# Antibody variants against the exodeoxyribonuclease 7 small subunit

Target, the exodeoxyribonuclease 7 small subunit from Alphaproteobacteria: MADDIAEMSFEAAMAELEKLVTQLDSGDVPLEESIALYERGALLKAHCEAKLKAAEERVEQITLRDGQPTGTTRSDVS

Starting Fv, with heavy (HC) and light (LC) chains each numbered sequentially: VH: EVTLKESGPALVKPTQTLTLTCTFSGFSLNTSEIGVGWIRQPPGKALEWLANILWDDKKYYNPSLKNRLTISKDTSKNQVVLTMTNMDPVDTATYYCARSLMGFLDVWGQGTMVTVSS VL: DIQMTQSPSSLSASVGDRVTITCLASEDISIFLAWYQQKPGKAPKLLIYAAGMLESGVPSRFSGSGSGTDYTLTISSLQPEDFATYYCQQTAKTPHTFGGGTKVEIK

Modelled complex:
């Protein structure tokens, strides 16, 4: 379900993707279900990439607005 | 080959309940992440999402329709049924069912035109 | 509800033109956006899912891009069969709202 993925944090989506890979590797999943789970994995991956891109853009905005912050220009990515 | 086909009345009177059946083939609604959705389109207007039902029987409804919608499935018959209560002339539209994969509607039925008039 | 603002509402173009259609979401939808093509009297057809993933059997002249709130469908070289109405749809949050459509007409 795309709605549940859309609300996941980066870490939650990564954890879900890891579970999905383990499930597919087990060999117990019927072919049709394997195809659907592969598509879910592709969506989880794309969501993670979008989260990273949004975080990178936010860090760049903070750096540009501060110019020369007291001490150092820092990335606050976790 | 995946196909879906809508069936139901072409004409309903205001206040009546509309029942539409989606009969599909080429896939099973038992498969993980698979669902069936309903979409409508008034003549000359944009598409409007109505409801989804998933393989695990989770159901999602457009809240703008104020609980007028009920969706159900019969996996053994490859059917999904939508009911819509208290029909009004503004509900005149072509009604589509479509296969949903992760919310994306990858195969559509041909649609059925429903006219609501006195 | 997430509003999808699609622009332009219509455009005229010649065969061979590069066509760009945009869709703006009222809030972040990550990548959960689809593009559909609809010809008169026909059901919609999925072109692009997850912002940029091309559906099987769809010609490579169609491409999608974007994330967050801003999304674009591009037809790199318009063909006669591409004259249709195009819809975006977000699938991040119910209701899965559609854009208002873009009618692409032959000049």
């Amino acid at each position: 379900m795309a709605d549940d993925i859309a609300e996941m944090s980066f870490e939650a989506a990564m954890a879900e993707l890891e579970k999905l890979v383990t499930q597919l590797d087990s060999g117990d999943v019927p072919l049709e279900e394997s195809i659907a789970l592969y598509e879910r994995g592709a969506l989880l991956k794309a969501h993670c990439e979008a989260k990273l891109k949004a975080a990178e853009e936010r860090v760049e905005q903070i750096t540009l607005r501060d110019g020369q912050p007291t001490g150092t220009t820092r990335s606050d990515v976790s | 080959e995946v196909t879906l086909k809508e069936s139901g009345p072409a004409l309903v009177k205001p206040t009546q309940t509309l029942t539409l059946t989606c009969t599909f083939s080429g896939f099973s609604l038992n498969t993980s992440e698979i669902g069936v959705g309903w979409i409508r389109q008034p003549p000359g207007k944009a598409l409007e999402w109505l409801a989804n039902i998933l393989w695990d029987d989770k159901k999602y409804y457009n809240p703008s329709l104020k609980n007028r919608l009920t969706i159900s499935k019969d996996t053994s018959k490859n059917q999904v049924v939508l009911t819509m209560t208290n029909m009004d002339p503004v509900d005149t539209a072509t009604y589509y069912c479509a296969r949903s994969l992760m919310g994306f509607l990858d195969v559509w039925g041909q649609g059925t035109m429903v006219t609501v008039s006195s | 509800d997430i509003q999808m603002t699609q622009s332009p509402s219509s455009l005229s173009a010649s065969v061979g033109d590069r066509v760009t259609i945009t869709c703006l979401a009222s809030e972040d939808i990550s990548i959960f956006l689809a593009w559909y093509q609809q010809k008169p009297g026909k059901a919609p057809k999925l072109l692009i899912y997850a912002a940029g993933m091309l559906e099987s059997g769809v010609p490579s002249r169609f491409s999608g891009s974007g994330s967050g709130t801003d999304y674009t469908l591009t037809i790199s070289s318009l063909q006669p069969e591409d004259f249709a109405t195009y819809y975006c749809q977000q699938t991040a949050k119910t209701p899965h709202t559609f854009g208002g459509g873009t009618k692409v007409e032959i000049k």

All structures and outcomes here were predicted computationally, and none has been tested experimentally.

## 1. HC positions 101 and 102

The first variant changed L to F at position 101 and M to E at position 102, both in HC CDR3. The leucine had rested against target A36 and E39, the methionine against target I5, R40 and L43. The pair was predicted to strengthen binding and became the working design.

HC F101 kept the leucine's partners. HC E102 formed a salt bridge with target R40, hydrogen-bonded to the backbone of target M1 and A2, and lay against M1 and L43. These polar contacts plausibly outweighed the like charge of nearby target D4 and the loss of LC F32's contact with L43, though neither mutation was tested alone.

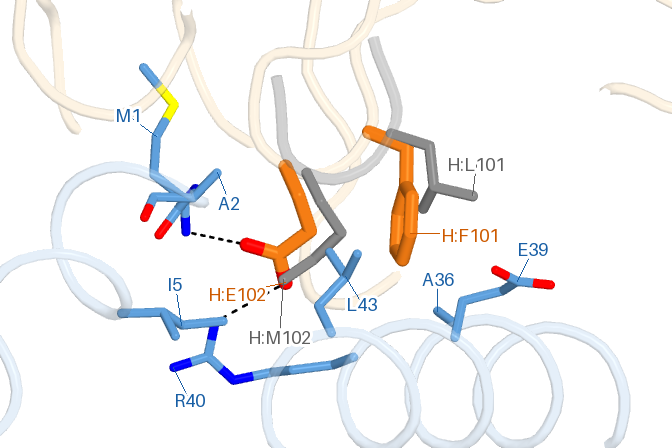
HC L to F at position 101 and M to E at position 102 (old side chains gray, new orange), with target residues including M1, A36 and R40 in blue. The close-ups each come from a single predicted structure, whose polar contacts are dashed; the discussion ignores those that don't recur across predictions.

## 2. LC position 30

In LC CDR1, S to H at position 30 replaced a serine that hydrogen-bonded to target H47. The calculation strongly disfavored it and gave no reliable binding geometry. Histidine may have been too bulky to reproduce the small hydroxyl's bond.

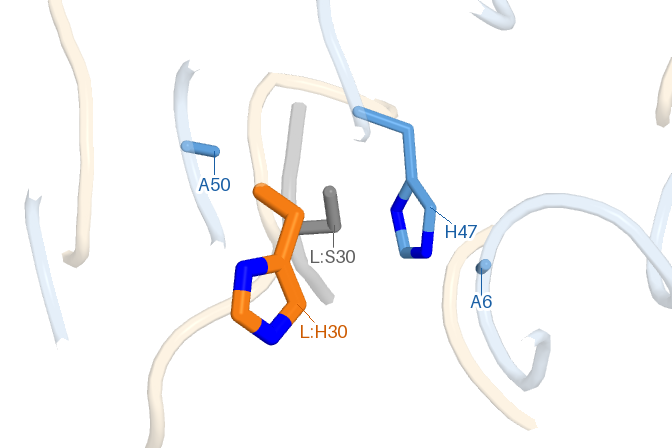
LC S to H at position 30, with target A6, H47 and A50.

## 3. HC position 102 and LC position 30

HC E to L at position 102 was combined with LC S to L at position 30. The glutamate had held the target's N-terminus and R40, and the serine target H47. This variant came out far behind in the prediction, and the antibody could not be placed with confidence. Leucine side chains cannot hydrogen-bond, so either loss could have been responsible.

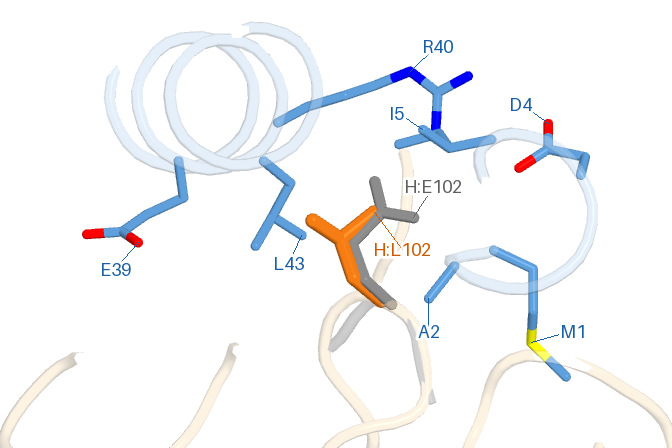
HC E to L at position 102, overlaid on the earlier pose near target M1, A2 and R40.

## 4. HC positions 101 and 102

Next came HC F to W at position 101, which touched target A36 and E39, with HC E to D at position 102, which linked target R40 and the N-terminus. Together they were predicted to be severely damaging. No dependable complex emerged. Aspartate keeps the charge but may lack the reach, and tryptophan may crowd the helix; the two effects could not be separated.

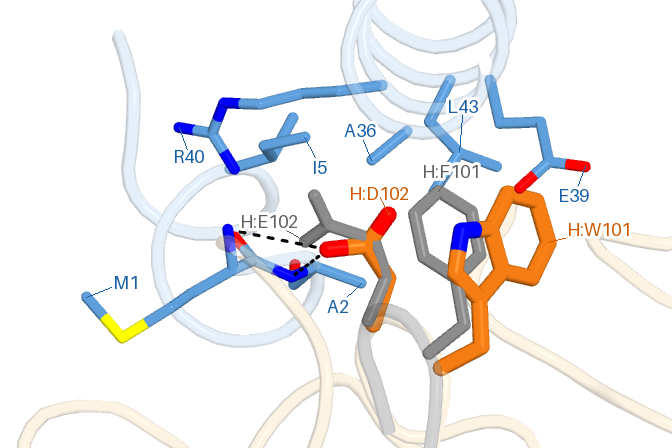
HC F to W at position 101 and E to D at position 102, with target M1, A36, E39 and R40.

## 5. HC position 104

F to M at position 104 removed an HC CDR3 ring that leaned on target L43. The mutation was predicted to be tolerated, without a clear gain, so the working design kept phenylalanine. Methionine only grazed L43, suggesting that close packing here contributed little.

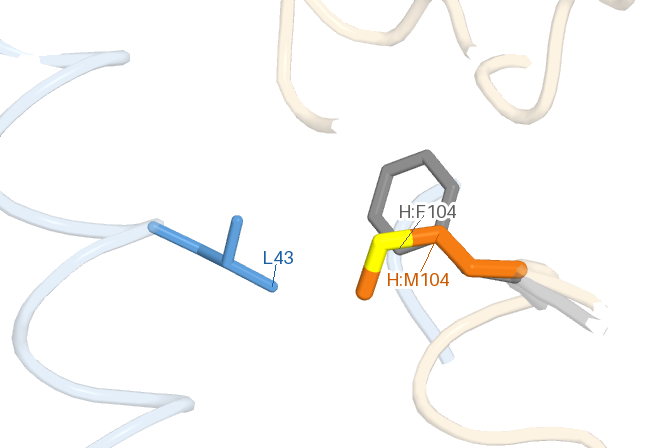
HC F to M at position 104, beside target L43.

## 6. LC position 91

In LC CDR3, T to Y at position 91 replaced a residue in light contact with target A2 and D3. Predicted binding weakened sharply, and the docking became uncertain. There was probably too little room for an aromatic ring beside the target's N-terminus.

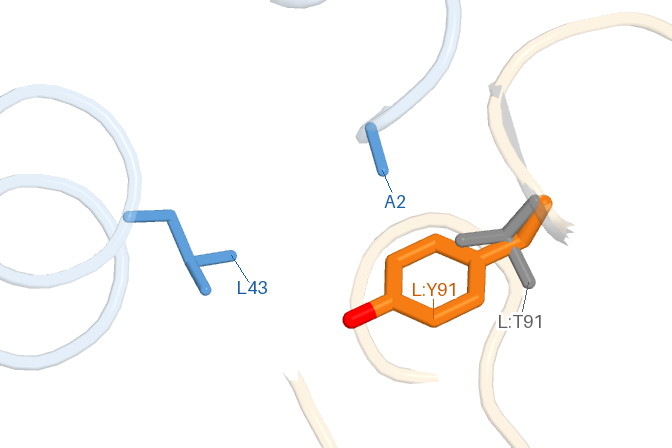
LC T to Y at position 91, superimposed on the earlier pose with target A2 and L43.

## 7. HC position 102 and LC position 32

This variant paired HC E to M at position 102 with LC F to Y at position 32. The glutamate had engaged target M1, A2, R40 and L43, while the phenylalanine sat among target A2, I5, A6 and H47. The combination was heavily disfavored by the calculation, with no trustworthy structure to inspect. Restoring methionine removed the carboxylate, and tyrosine may have pushed a hydroxyl into a largely nonpolar site. Either could have hurt.

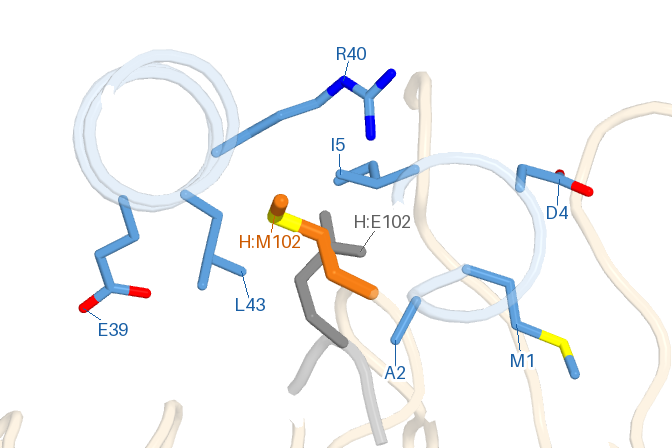
HC E to M at position 102, with target M1, A2, R40 and L43.

## 8. LC position 92

LC A to K at position 92 lengthened a side chain that just brushed target D3 and A6. It was predicted to weaken binding greatly, and the binding mode was unresolved. Lysine might have been expected to pair with D3, but its size apparently mattered more than its charge.

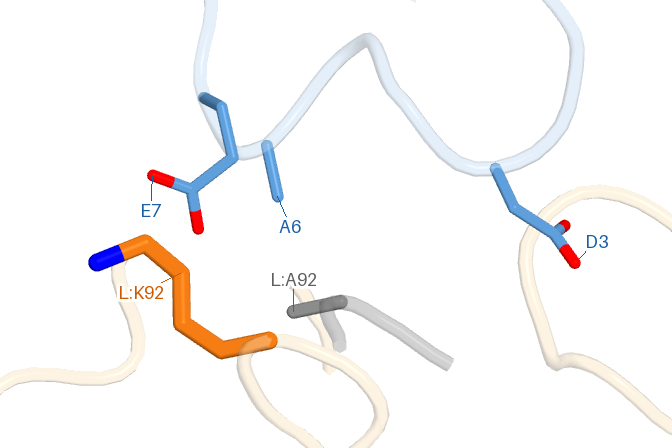
LC A to K at position 92, with target D3, A6 and E7.

## 9. HC position 103 and LC position 92

HC G to L at position 103 accompanied LC A to H at position 92. The glycine had skimmed target M1 and A2, the alanine target D3 and A6. The variant came out behind in the prediction.

The antibody shifted, with LC H92 against target A6 and HC L103 just reaching target D4. Target M1 gained a contact with HC D56, but lost those with HC L54 and Y60 and its backbone hydrogen bond to HC E33. Added bulk at either site may have dislodged the N-terminus.

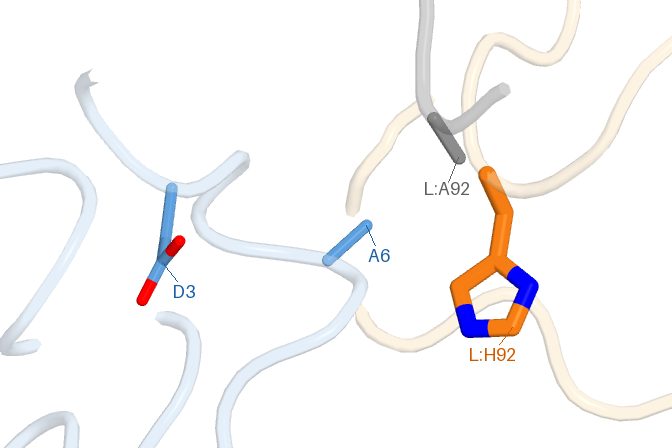
LC A to H at position 92, with target D3 and A6.

## 10. HC position 27

F to Y at position 27 added a hydroxyl to an HC CDR1 residue with no consistent target contact. The calculation disfavored it. Tyrosine made only a glancing contact with target E32, while HC E33 lost its hydrogen bond to the target M1 backbone. A small rearrangement of the loop could have connected the two changes.

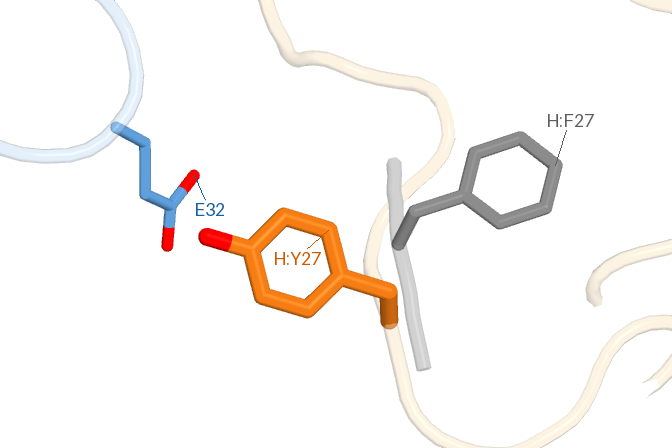
HC F to Y at position 27, near target E32.

## 11. LC positions 31 and 92

LC I to M at position 31, which rested on target A46, was tried with LC A to K at position 92, at the edge of target D3 and A6. The pair was predicted to be very damaging and yielded no reliable pose. Lysine alone had already caused a large setback, so the methionine's effect could not be read.

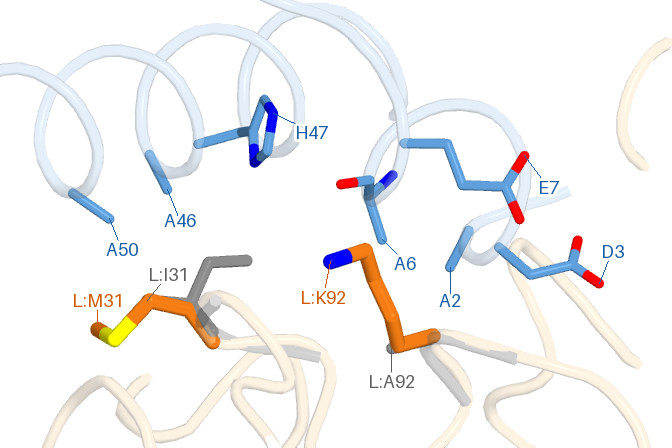
LC I to M at position 31 and A to K at position 92, overlaid on the earlier pose with target D3, A6 and A46.

## 12. LC position 92

LC A to M at position 92 put a long, uncharged side chain where alanine had lightly touched target D3 and A6. This variant fell far behind in the prediction, its placement uncertain. Since lysine and methionine fared alike, limited space was a likelier explanation than charge.

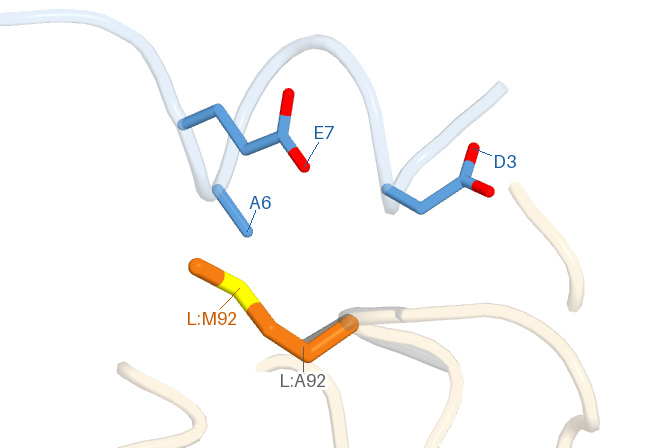
LC A to M at position 92, laid over the earlier pose with target D3, A6 and E7.

## 13. LC position 32

LC F to N at position 32 exchanged the ring nestled among target A2, I5, A6 and H47 for a small amide. A large loss of binding was predicted, and no well-defined complex remained. Asparagine presumably could not fill the nonpolar space between the two target helices.

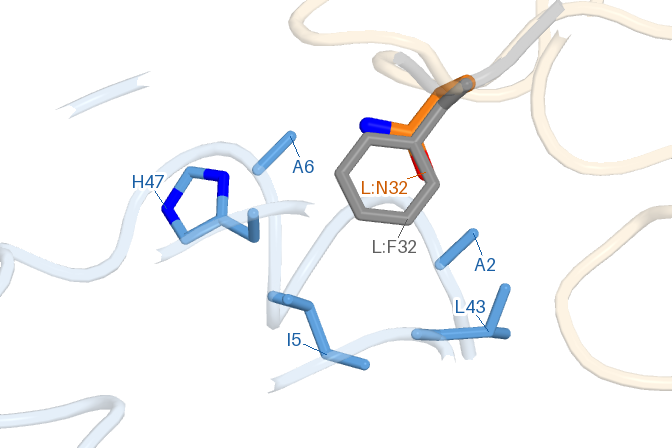
LC F to N at position 32, superimposed on the earlier pose with target A2, I5, A6 and H47.

## 14. LC position 91

LC T to V at position 91 swapped a hydroxyl for a methyl on a residue that grazed target A2 and D3. The mutation was predicted to be advantageous and entered the working design. Valine made the same faint contacts, so these did not explain the gain. The site may prefer a nonpolar group of threonine's size, which would also fit the tyrosine result.

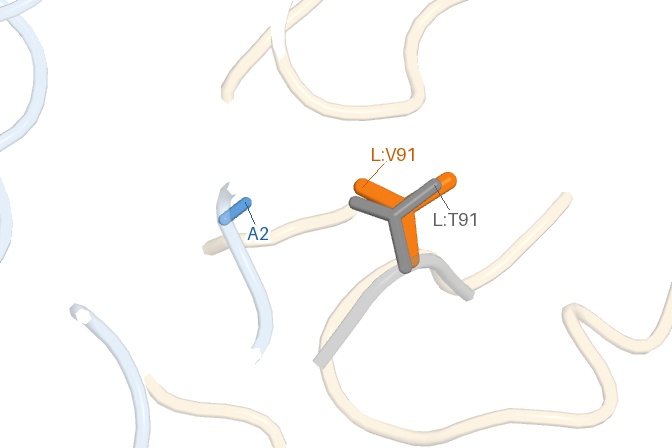
LC T to V at position 91, beside target A2.

## 15. HC position 33

HC E to F at position 33 replaced a glutamate that formed a salt bridge with target R40 and hydrogen-bonded to the target M1 backbone. The variant came out ahead in the prediction and was carried forward.

The ring lay across target A36, L37 and R40. HC S32 also gained a hydrogen bond to target E33, and HC N52 a contact with target M1. Covering this nonpolar patch probably repaid the lost polar bonds, particularly as HC E102 still paired with R40.

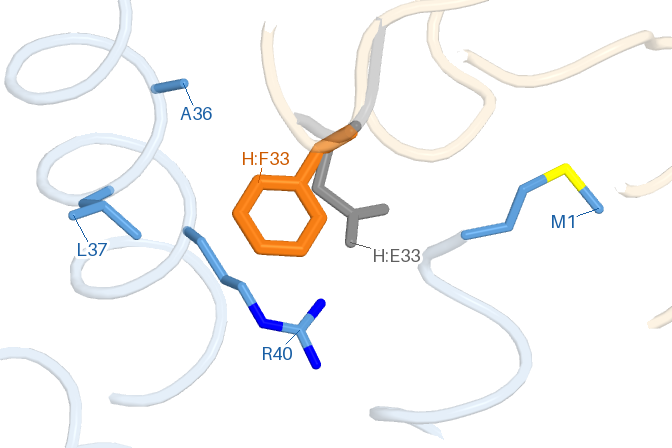
HC E to F at position 33, with target M1, A36, L37 and R40.

## The best design and what the target favors

The best design carried HC F33, F101 and E102 with LC V91, and came out far ahead of the start in the prediction, with a confidently modelled interface.

Its sequence: VH: EVTLKESGPALVKPTQTLTLTCTFSGFSLNTSFIGVGWIRQPPGKALEWLANILWDDKKYYNPSLKNRLTISKDTSKNQVVLTMTNMDPVDTATYYCARSFEGFLDVWGQGTMVTVSS VL: DIQMTQSPSSLSASVGDRVTITCLASEDISIFLAWYQQKPGKAPKLLIYAAGMLESGVPSRFSGSGSGTDYTLTISSLQPEDFATYYCQQVAKTPHTFGGGTKVEIK

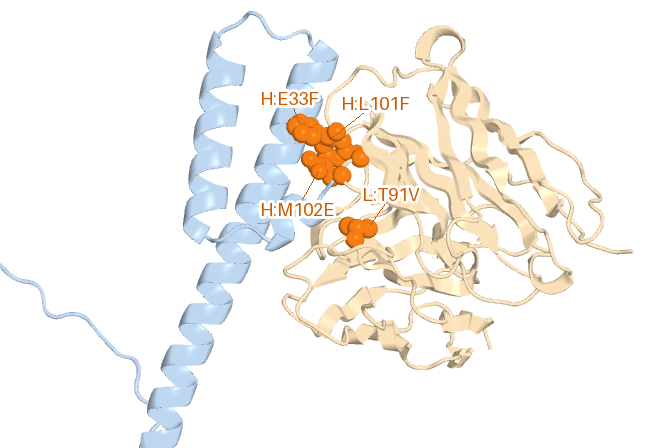
The final complex, with the target pale blue, the antibody pale orange and side chains differing from the start as orange spheres.

The predictions favor a binder that holds the target's N-terminus while covering the neighboring helix. Glutamate at HC 102 links the target M1 and A2 backbone to R40, while HC N52, L54 and Y60 surround M1. Every variant replacing that glutamate fell far behind, although each carried a second mutation.

Phenylalanine is favored at HC 33, over target A36 and L37, and at LC 32, between target I5 and H47. It also fits at HC 101, though its own contribution was not isolated. LC 30 appears to want a small hydrogen-bonding side chain, and LC 91 a compact nonpolar one, whereas HC 104 accepts phenylalanine or methionine.

The calculations argue against bulky residues at LC 30, 91 and 92, a small polar residue at LC 32, tyrosine at HC 27, and mutations that pull target M1 away from HC L54 and Y60.